Designing a minibinder for a Chloroflexota heme-binding protein

The surface this binder covers is a patch of strands, flanking helices and loops, where nonpolar side chains lie among charged ones and exposed backbone. It belongs to a heme-binding protein from Chloroflexota, possibly a single domain of it. The binder has 72 residues in two helices joined by a loop.

Target sequence: MSITLSEAQRIMDAAIAKAENLNIKITVSVVDNGGRTIAVNRMDGAIWASTYGSLGKAVGASAFGRPSGVMQARANEPTPSGVAQASGGHMILGQGAVPIIRDGNIEGACGVGGGTSEQDEECATAGVATI

Starting binder: SLEEELKALKKKLENSKDQRQNVANDLQEALASGSQSDAIIAYMQRMYSKFTALIARLEARIKEVEAEIAAQ

Predicted complex (target, then binder):
């Protein structure tokens, strides 16, 4: 079962609350188990590039079922690199996203852009912790 | 059938154990590097705990189904 829009909104609200605590402006993206967009929220003042960064990182985390930061460490390996290239620019293997796993199923992912890579990941994990 | 349910449960159990092992490996690497945030470490620990609970639930259900089959 994939996460719902209502659950995605809970995730995004918590990620944005974390960004406010960190005094940063982010875009947060939530995708389903197939990497398809459920919702994207960009805070006022978040850099425009963070829209694409948050979404691509969420796609990466959803596709591999692992934090995109873990995949970043493996980005030079043939299979992760090949999968990202084959996605046609839809997947970003960079730190800042975590998968949503419920009952052993990858139900989606949350990705964040706009802060440092560590801040982005902190916001994404704060969001996913609410479900 | 009960036999089909049992086969599906055993496959899910095997997959869940593999997923937990992947989390354990990722956690070990994160701890060894010393460069990972407390937030992602806590996330990995939470995922490990969730898979542990799922595995226990699957094992219990498998025992129930096996007992039902034996009672036929």
């Amino acid at each position: 079962m994939s996460i719902t829009l209502s659950e995605a909104q809970r995730i995004m609200d918590a990620a944005i609350a974390k960004a406010e605590n960190l005094n940063i402006k982010i875009t947060v993206s939530v995708v389903d188990n197939g990497g398809r967009t459920i919702a994207v929220n960009r805070m006022d003042g978040a850099i425009w590039a963070s829209t694409y960064g948050s979404l691509g990182k969420a796609v990466g985390a959803s596709a591999f079922g692992r934090p995109s930061g873990v995949m970043q460490a493996r980005a030079n390996e043939p299979t992760p690199s090949g999968v990202a290239q084959a996605s046609g620019g839809h997947m970003i293997l960079g730190q800042g996203a975590v998968p949503i796993i419920r009952d052993g199923n990858i139900e989606g992912a949350c990705g964040v852009g706009g802060g440092t890579s560590e801040q982005d990941e902190e916001c994404a994990t704060a969001g996913v912790a609410t479900i | 059938s009960l036999e089909e349910e049992l086969k599906a449960l055993k496959k899910k159990l095997e997959n869940s154990k593999d997923q937990r092992q992947n989390v354990a490996n990722d956690l070990q690497e994160a701890l060894a590097s010393g460069s990972q945030s407390d937030a992602i470490i806590a996330y990995m620990q939470r995922m490990y705990s969730k898979f542990t609970a799922l595995i226990a639930r699957l094992e219990a259900r498998i025992k129930e189904v096996e007992a039902e089959i034996a009672a036929q």

All structures and outcomes here are computed, with no measured affinity behind them. Each variant changes the binder and is compared with the working design, the best so far.

Q: Binder E14, in helix 1, has no steady contact with the target, while L54, in helix 2, rests against target D103. Does E14->Q/L54->K improve predicted binding?

A: No, predicted binding is worse, and the starting design stays. The variant has no reliable pose, so neither the cause nor the responsible change can be identified.

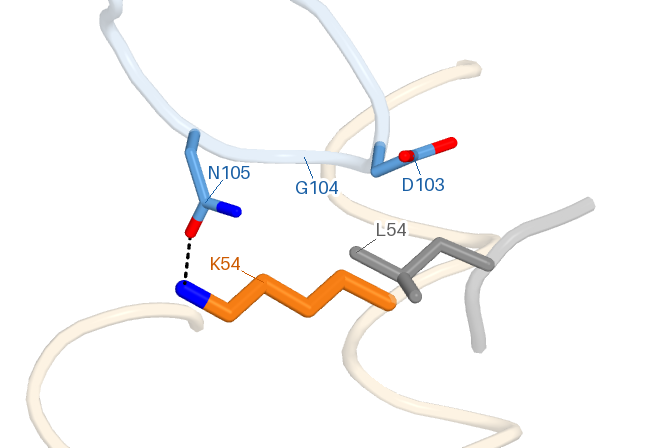
L54->K near target D103, G104 and N105, with the old side chain in gray, the new one in orange and target residues in blue. Dashes in these pictures mark polar contacts in a single prediction; a bond that most other predictions lack is treated as absent in the text.

Q: In binder helix 2, I40 packs against target P67 and E121, and R46 touches target A129 and hydrogen-bonds to the backbone of I131. Would I40->S/R46->K hurt how the binder sticks?

A: Yes, it is predicted to hurt, and both changes are dropped. No dependable pose emerges. Serine offers less nonpolar surface and lysine fewer hydrogen-bond donors, so either could matter.

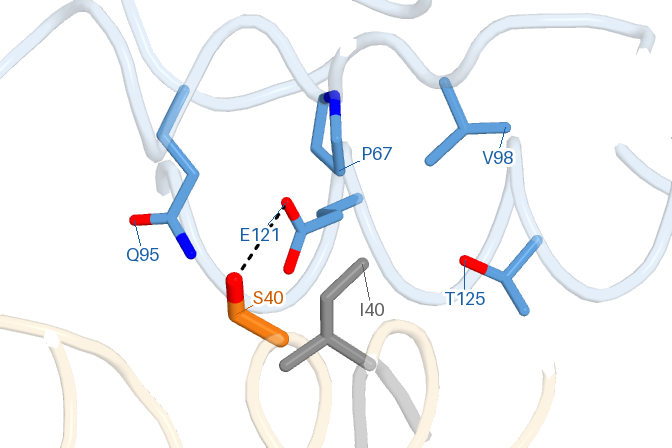
I40->S with target P67, V98, E121 and T125.

Q: True or false: I40->S alone, at the binder's contact with target P67 and E121, weakens predicted binding.

A: True, it is predicted to be weaker and is discarded. The pose is again uncertain. This change suffices for a loss, probably because small, polar serine cannot cover the target's proline ring.

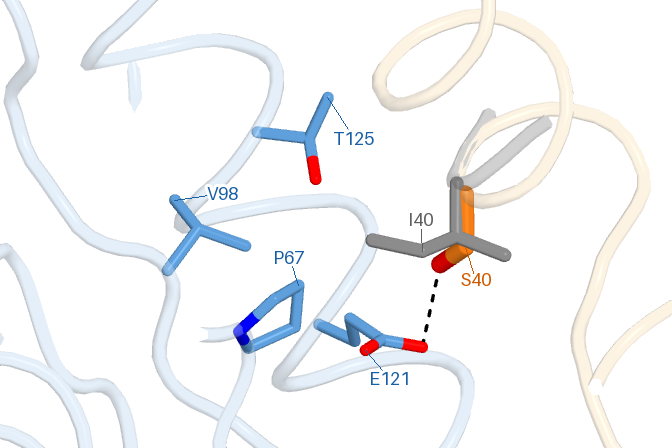
I40->S beside target P67, V98, E121 and T125.

Q: Binder A39, early in helix 2, packs against target E122. Imagine a version differing only by A39->G. How would its affinity compare?

A: Predicted affinity is higher, and G39 joins the working design. Its backbone hydrogen-bonds to target E122, as does binder S37, although the salt bridge from binder E29 to target R74 is lost. Removing the methyl group may let the carboxylate approach the free backbone NH groups at the helix's start.

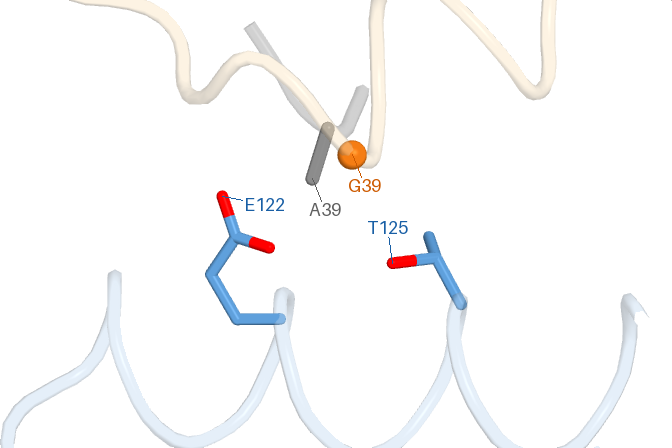
A39->G with target E122 and T125.

Q: Binder Q36, in the loop, only grazes target Q95 and E121. Does Q36->W reduce predicted binding?

A: Yes, by a large margin, so Q36 stays. No trustworthy pose shows why. The bulky ring may be hard to accommodate in this version of the interface.

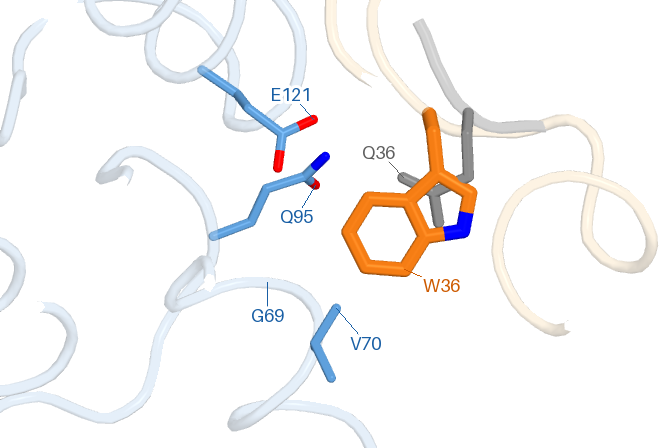
Q36->W with target G69, V70, Q95 and E121.

Q: Binder R46 hydrogen-bonds to the backbone of target I131, and binder L54 lies against target D103. Does R46->S/L54->Q sacrifice binding strength?

A: Yes, predicted strength falls sharply, and the pair is rejected. The binder cannot be placed reliably. Serine is probably too short to replace the arginine's bond, but the glutamine may also contribute.

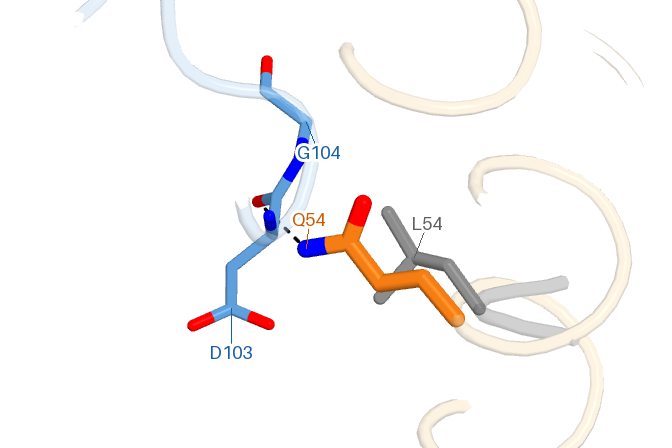
L54->Q near target D103 and G104.

Q: Binder K12, in helix 1, hydrogen-bonds to the backbone of target D103, and binder I40 meets target P67 and E121. Does K12->E/I40->L improve predicted binding?

A: No, predicted binding is far worse, and neither change is kept. There is no clear pose. Glutamate would remove a donor and bring negative charge near target D103, but the two changes cannot be separated here.

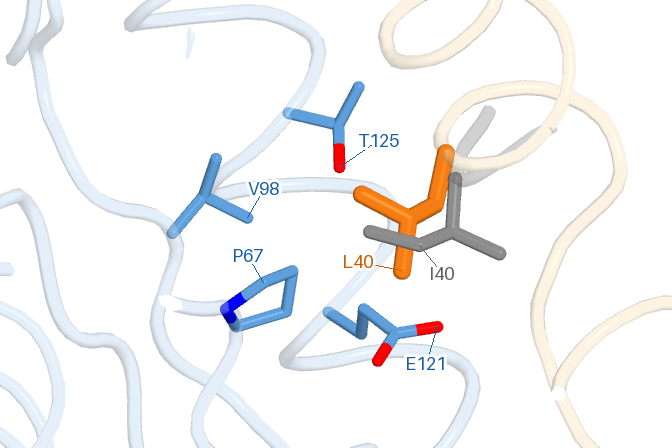
I40->L with target P67, V98, E121 and T125.

Q: Binder K50, in helix 2, brushes target I101 and I131. Would K50->Q hurt how the binder sticks?

A: No, it is predicted to help, and Q50 is carried forward. It only skims target I101, so contacts do not explain the gain. A neutral side chain may be easier to hold beside nonpolar residues.

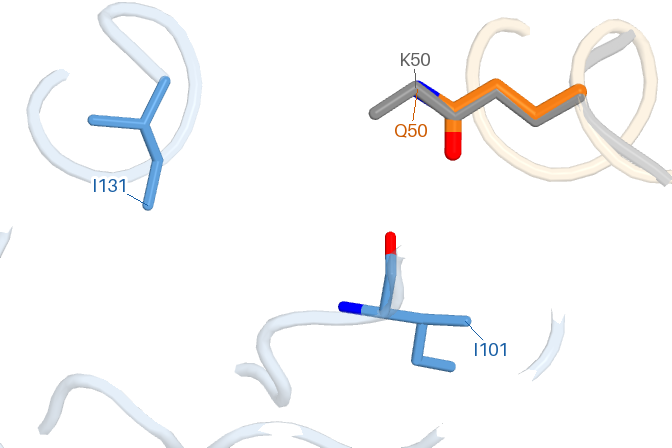
K50->Q with target I101 and I131.

Q: Binder A67, late in helix 2, has no steady target contact. True or false: A67->E makes a weaker binder.

A: False; predicted binding barely shifts, and A67 stays. The glutamate also lies away from the target, which likely explains the indifference.

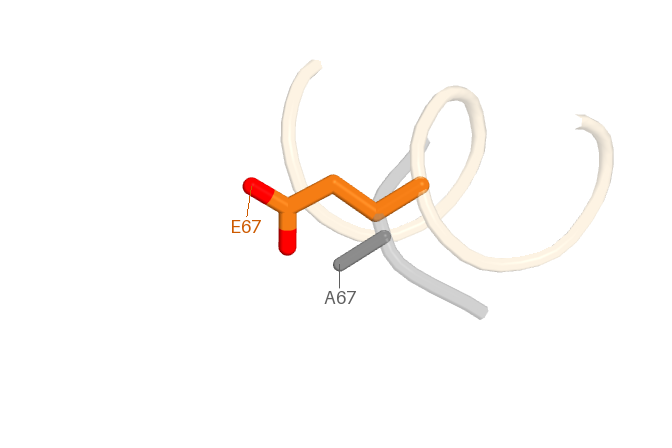
A67->E, with no target residue close enough to draw.

Q: Binder N22, in helix 1, grazes target R66, and binder L54 rests on target D103. Imagine a version differing only by N22->I/L54->K. How would its affinity compare?

A: Predicted affinity is higher, and both changes enter the working design. I22 packs against target R66, plausibly along its hydrocarbon stem. K54 lies on target G104 and hydrogen-bonds to its backbone and to target N105. Binder I40 now reaches target V98, binder M44 meets target P67, and binder Y43 bonds to the backbone of target I101 while losing its packing on P99. The bonds from binder S37 and G39 to target E122 disappear.

Neither change earns the credit alone. K54 also appeared in the unfavorable variant with E14->Q, so its value may depend on the rest of the binder.

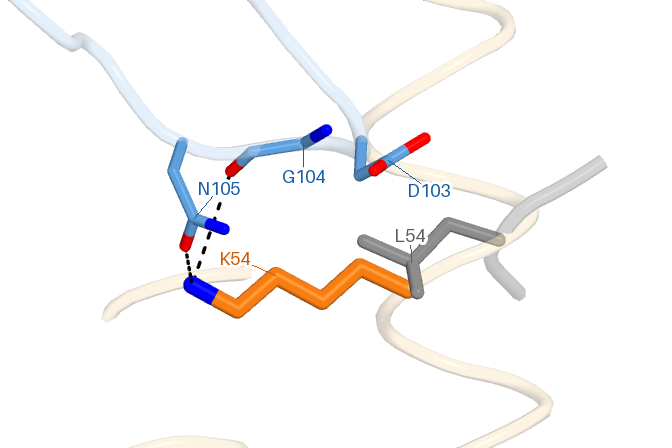
L54->K with target D103, G104 and N105.

Q: Binder Q36 now has no steady target contact, and binder I40 packs against target P67, V98 and E121. Does Q36->W/I40->L reduce predicted binding?

A: No, it increases it, and both changes are kept. W36 covers target P67 and V70, while binder D26 loses contact with V70. L40 keeps the isoleucine's partners and adds target T125.

Each change appeared earlier in a variant predicted to be far worse, W36 on its own. Leucine's different branching may make room for the ring, or the intervening changes may have adjusted the fit. These variants cannot distinguish the two explanations.

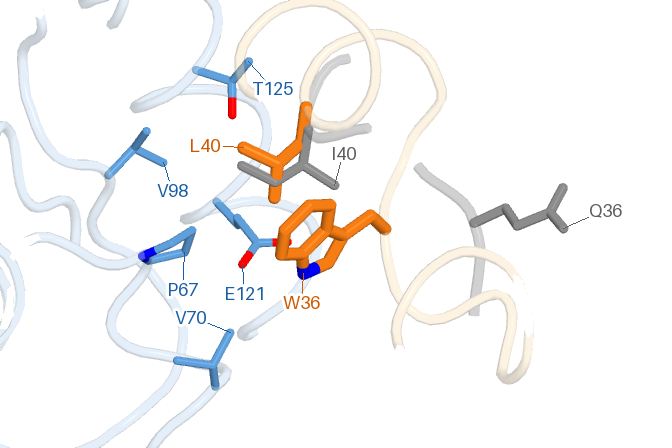
Q36->W/I40->L with target P67, V70, V98, E121 and T125.

Q: Binder L31, in helix 1, makes no lasting contact with the target. Does L31->I sacrifice binding strength?

A: No, predicted strength is preserved, and the working design keeps L31. The isoleucine also stays off the target, so the swap probably leaves the interface alone.

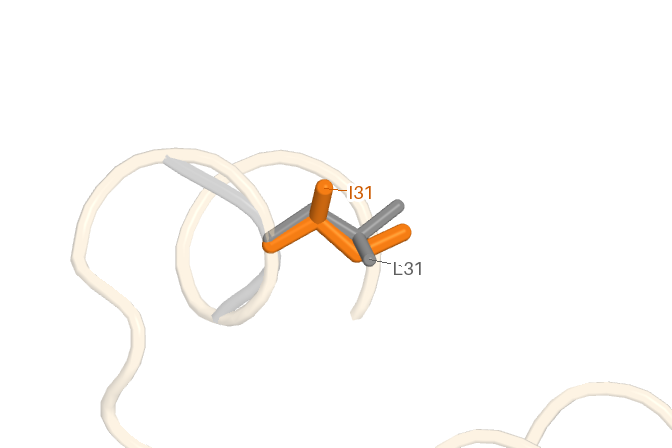
L31->I, with no target residue near enough to show.

Q: Binder F51, in helix 2, packs against target I101, G104 and I106. Does F51->N improve predicted binding?

A: No, predicted binding is worse, so F51 stays. Asparagine only brushes target G104. Binder Q50 moves from target I101 to D103, binder M47 leaves target P99, and binder K54 loses its bond to the target G104 backbone. The ring probably both covers the isoleucines and steadies its neighbors.

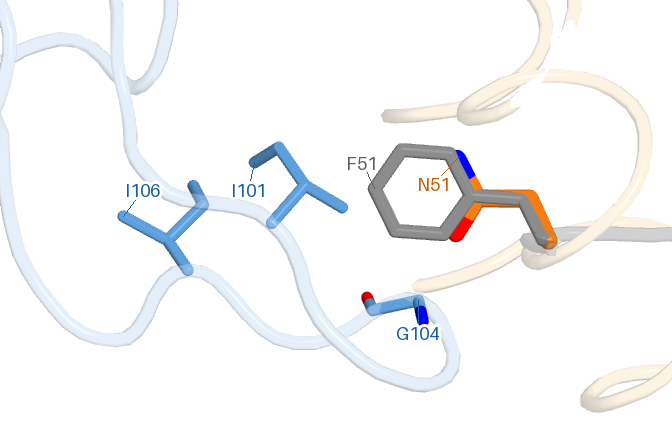
F51->N with target I101, G104 and I106.

Q: Neither binder E5, in helix 1, nor D38, at the start of helix 2, steadily touches the target. Would E5->K/D38->P hurt how the binder sticks?

A: No, the prediction shows little effect, and neither is adopted. Both new residues remain off the interface, and proline is often tolerated in a helix's first turn.

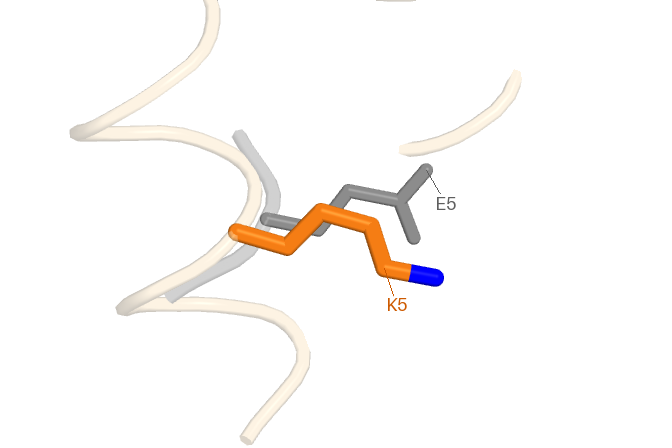
E5->K, with no target residue within drawing range.

Q: Binder S37, in the loop, no longer has a steady target contact, while binder L40 packs against target P67, V98, E121 and T125. True or false: S37->N/L40->N makes a weaker binder.

A: True, it is predicted to be far weaker and is set aside. No convincing pose is found. A polar residue at binder position 40 is the likelier cause, given the serine result, though N37 is not tested separately.

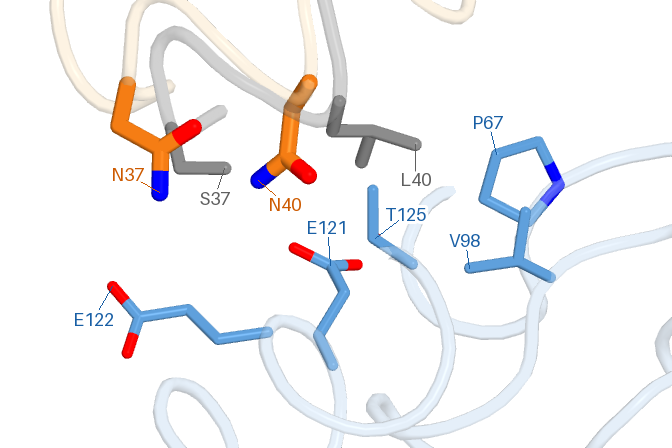
S37->N/L40->N laid onto the working design's pose, with target P67, V98, E121, E122 and T125.

Q: Binder L40 sits against target P67, V98, E121 and T125, and binder M47, also in helix 2, covers target P99 and I101. Imagine a version differing only by L40->I/M47->K. How would its affinity compare?

A: Predicted affinity is much lower, so L40 and M47 remain. I40 reaches only target P67 and E121. K47 touches target I101 and bonds to its backbone, but leaves P99. Binder Y43 loses its packing on target I101, and binder R46 its bonds to the backbone of target A129 and I131. A charge on this nonpolar patch may be costly, but isoleucine may also fit poorly alongside binder W36.

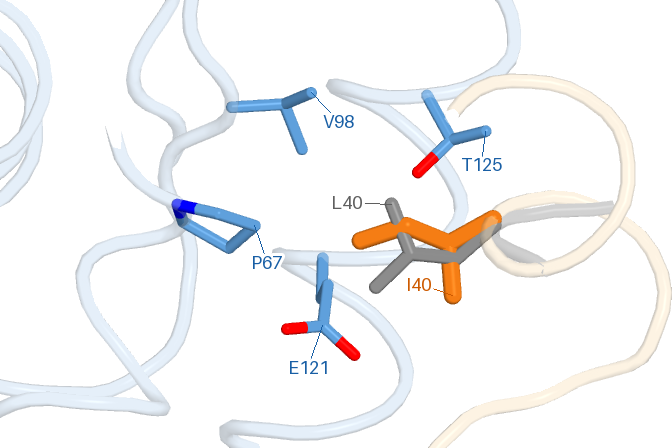
L40->I with target P67, V98, E121 and T125.

Q: Binder Y43, in helix 2, packs against target V98, I101, V128 and A129 and hydrogen-bonds to the backbone of P99 and I101. Does Y43->R reduce predicted binding?

A: Yes, greatly, and Y43 stays. The variant has no dependable pose. Tyrosine offers a ring for nonpolar walls and a hydroxyl that both donates and accepts hydrogen bonds, a combination charged, flexible arginine probably cannot replace.

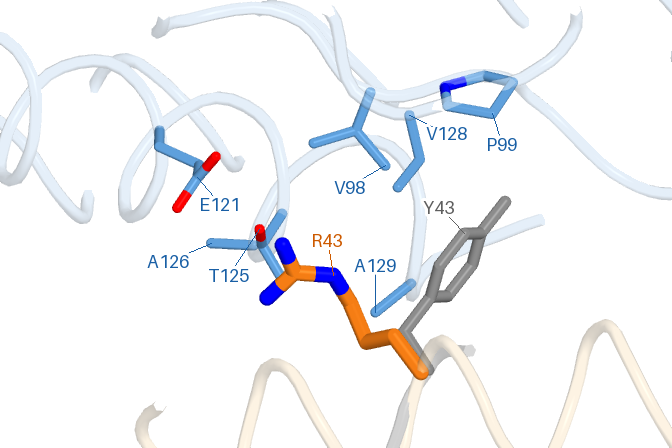
Y43->R laid onto the working design's pose, with target V98, P99, T125, V128 and A129.

The best design overall carries N22->I/Q36->W/A39->G/I40->L/K50->Q/L54->K. It is predicted to bind far better than the start, and its modelled interface is confident.

Final binder: SLEEELKALKKKLENSKDQRQIVANDLQEALASGSWSDGLIAYMQRMYSQFTAKIARLEARIKEVEAEIAAQ

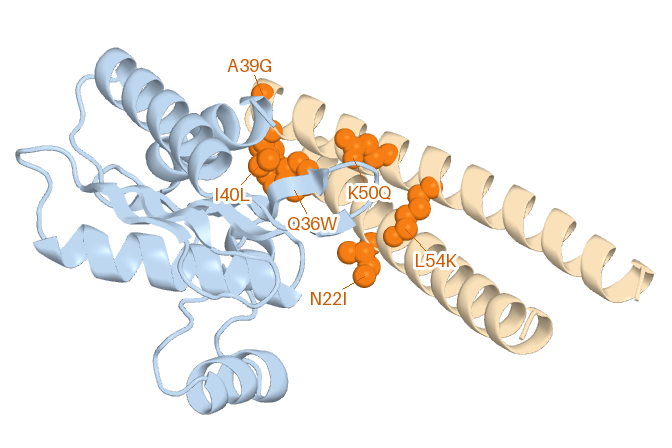
The final complex, with the target pale blue, the binder pale orange and side chains that differ from the start as orange spheres.

The predictions favor a nonpolar core along binder helix 2: leucine at 40 against target P67 and V98, tyrosine at 43 among target V98, I101, V128 and A129, methionine at 47 over target P99 and I101, and phenylalanine at 51 on target I101 and I106. Binder M44 and W36 extend that cover over target P67, though the tryptophan is favored only in the later design with L40.

Around the core, the favored design offers hydrogen-bond donors to exposed target backbone: binder R46 to target A129 and I131, and binder Q50, K54 and R57 to the target's D103 and G104 loop. Binder I22 and D26 meet target R66 through packing and a salt bridge. Glycine at binder 39 and glutamine at 50 each improve the prediction on their own.

The predictions argue against small polar residues at binder 40 and 51 and arginine at 43. Lysine at 47, glutamate at 12 and replacements for R46 also warrant caution, though they are tested only in pairs. The changes at binder 5, 31, 38 and 67, away from the target, offer little predicted gain.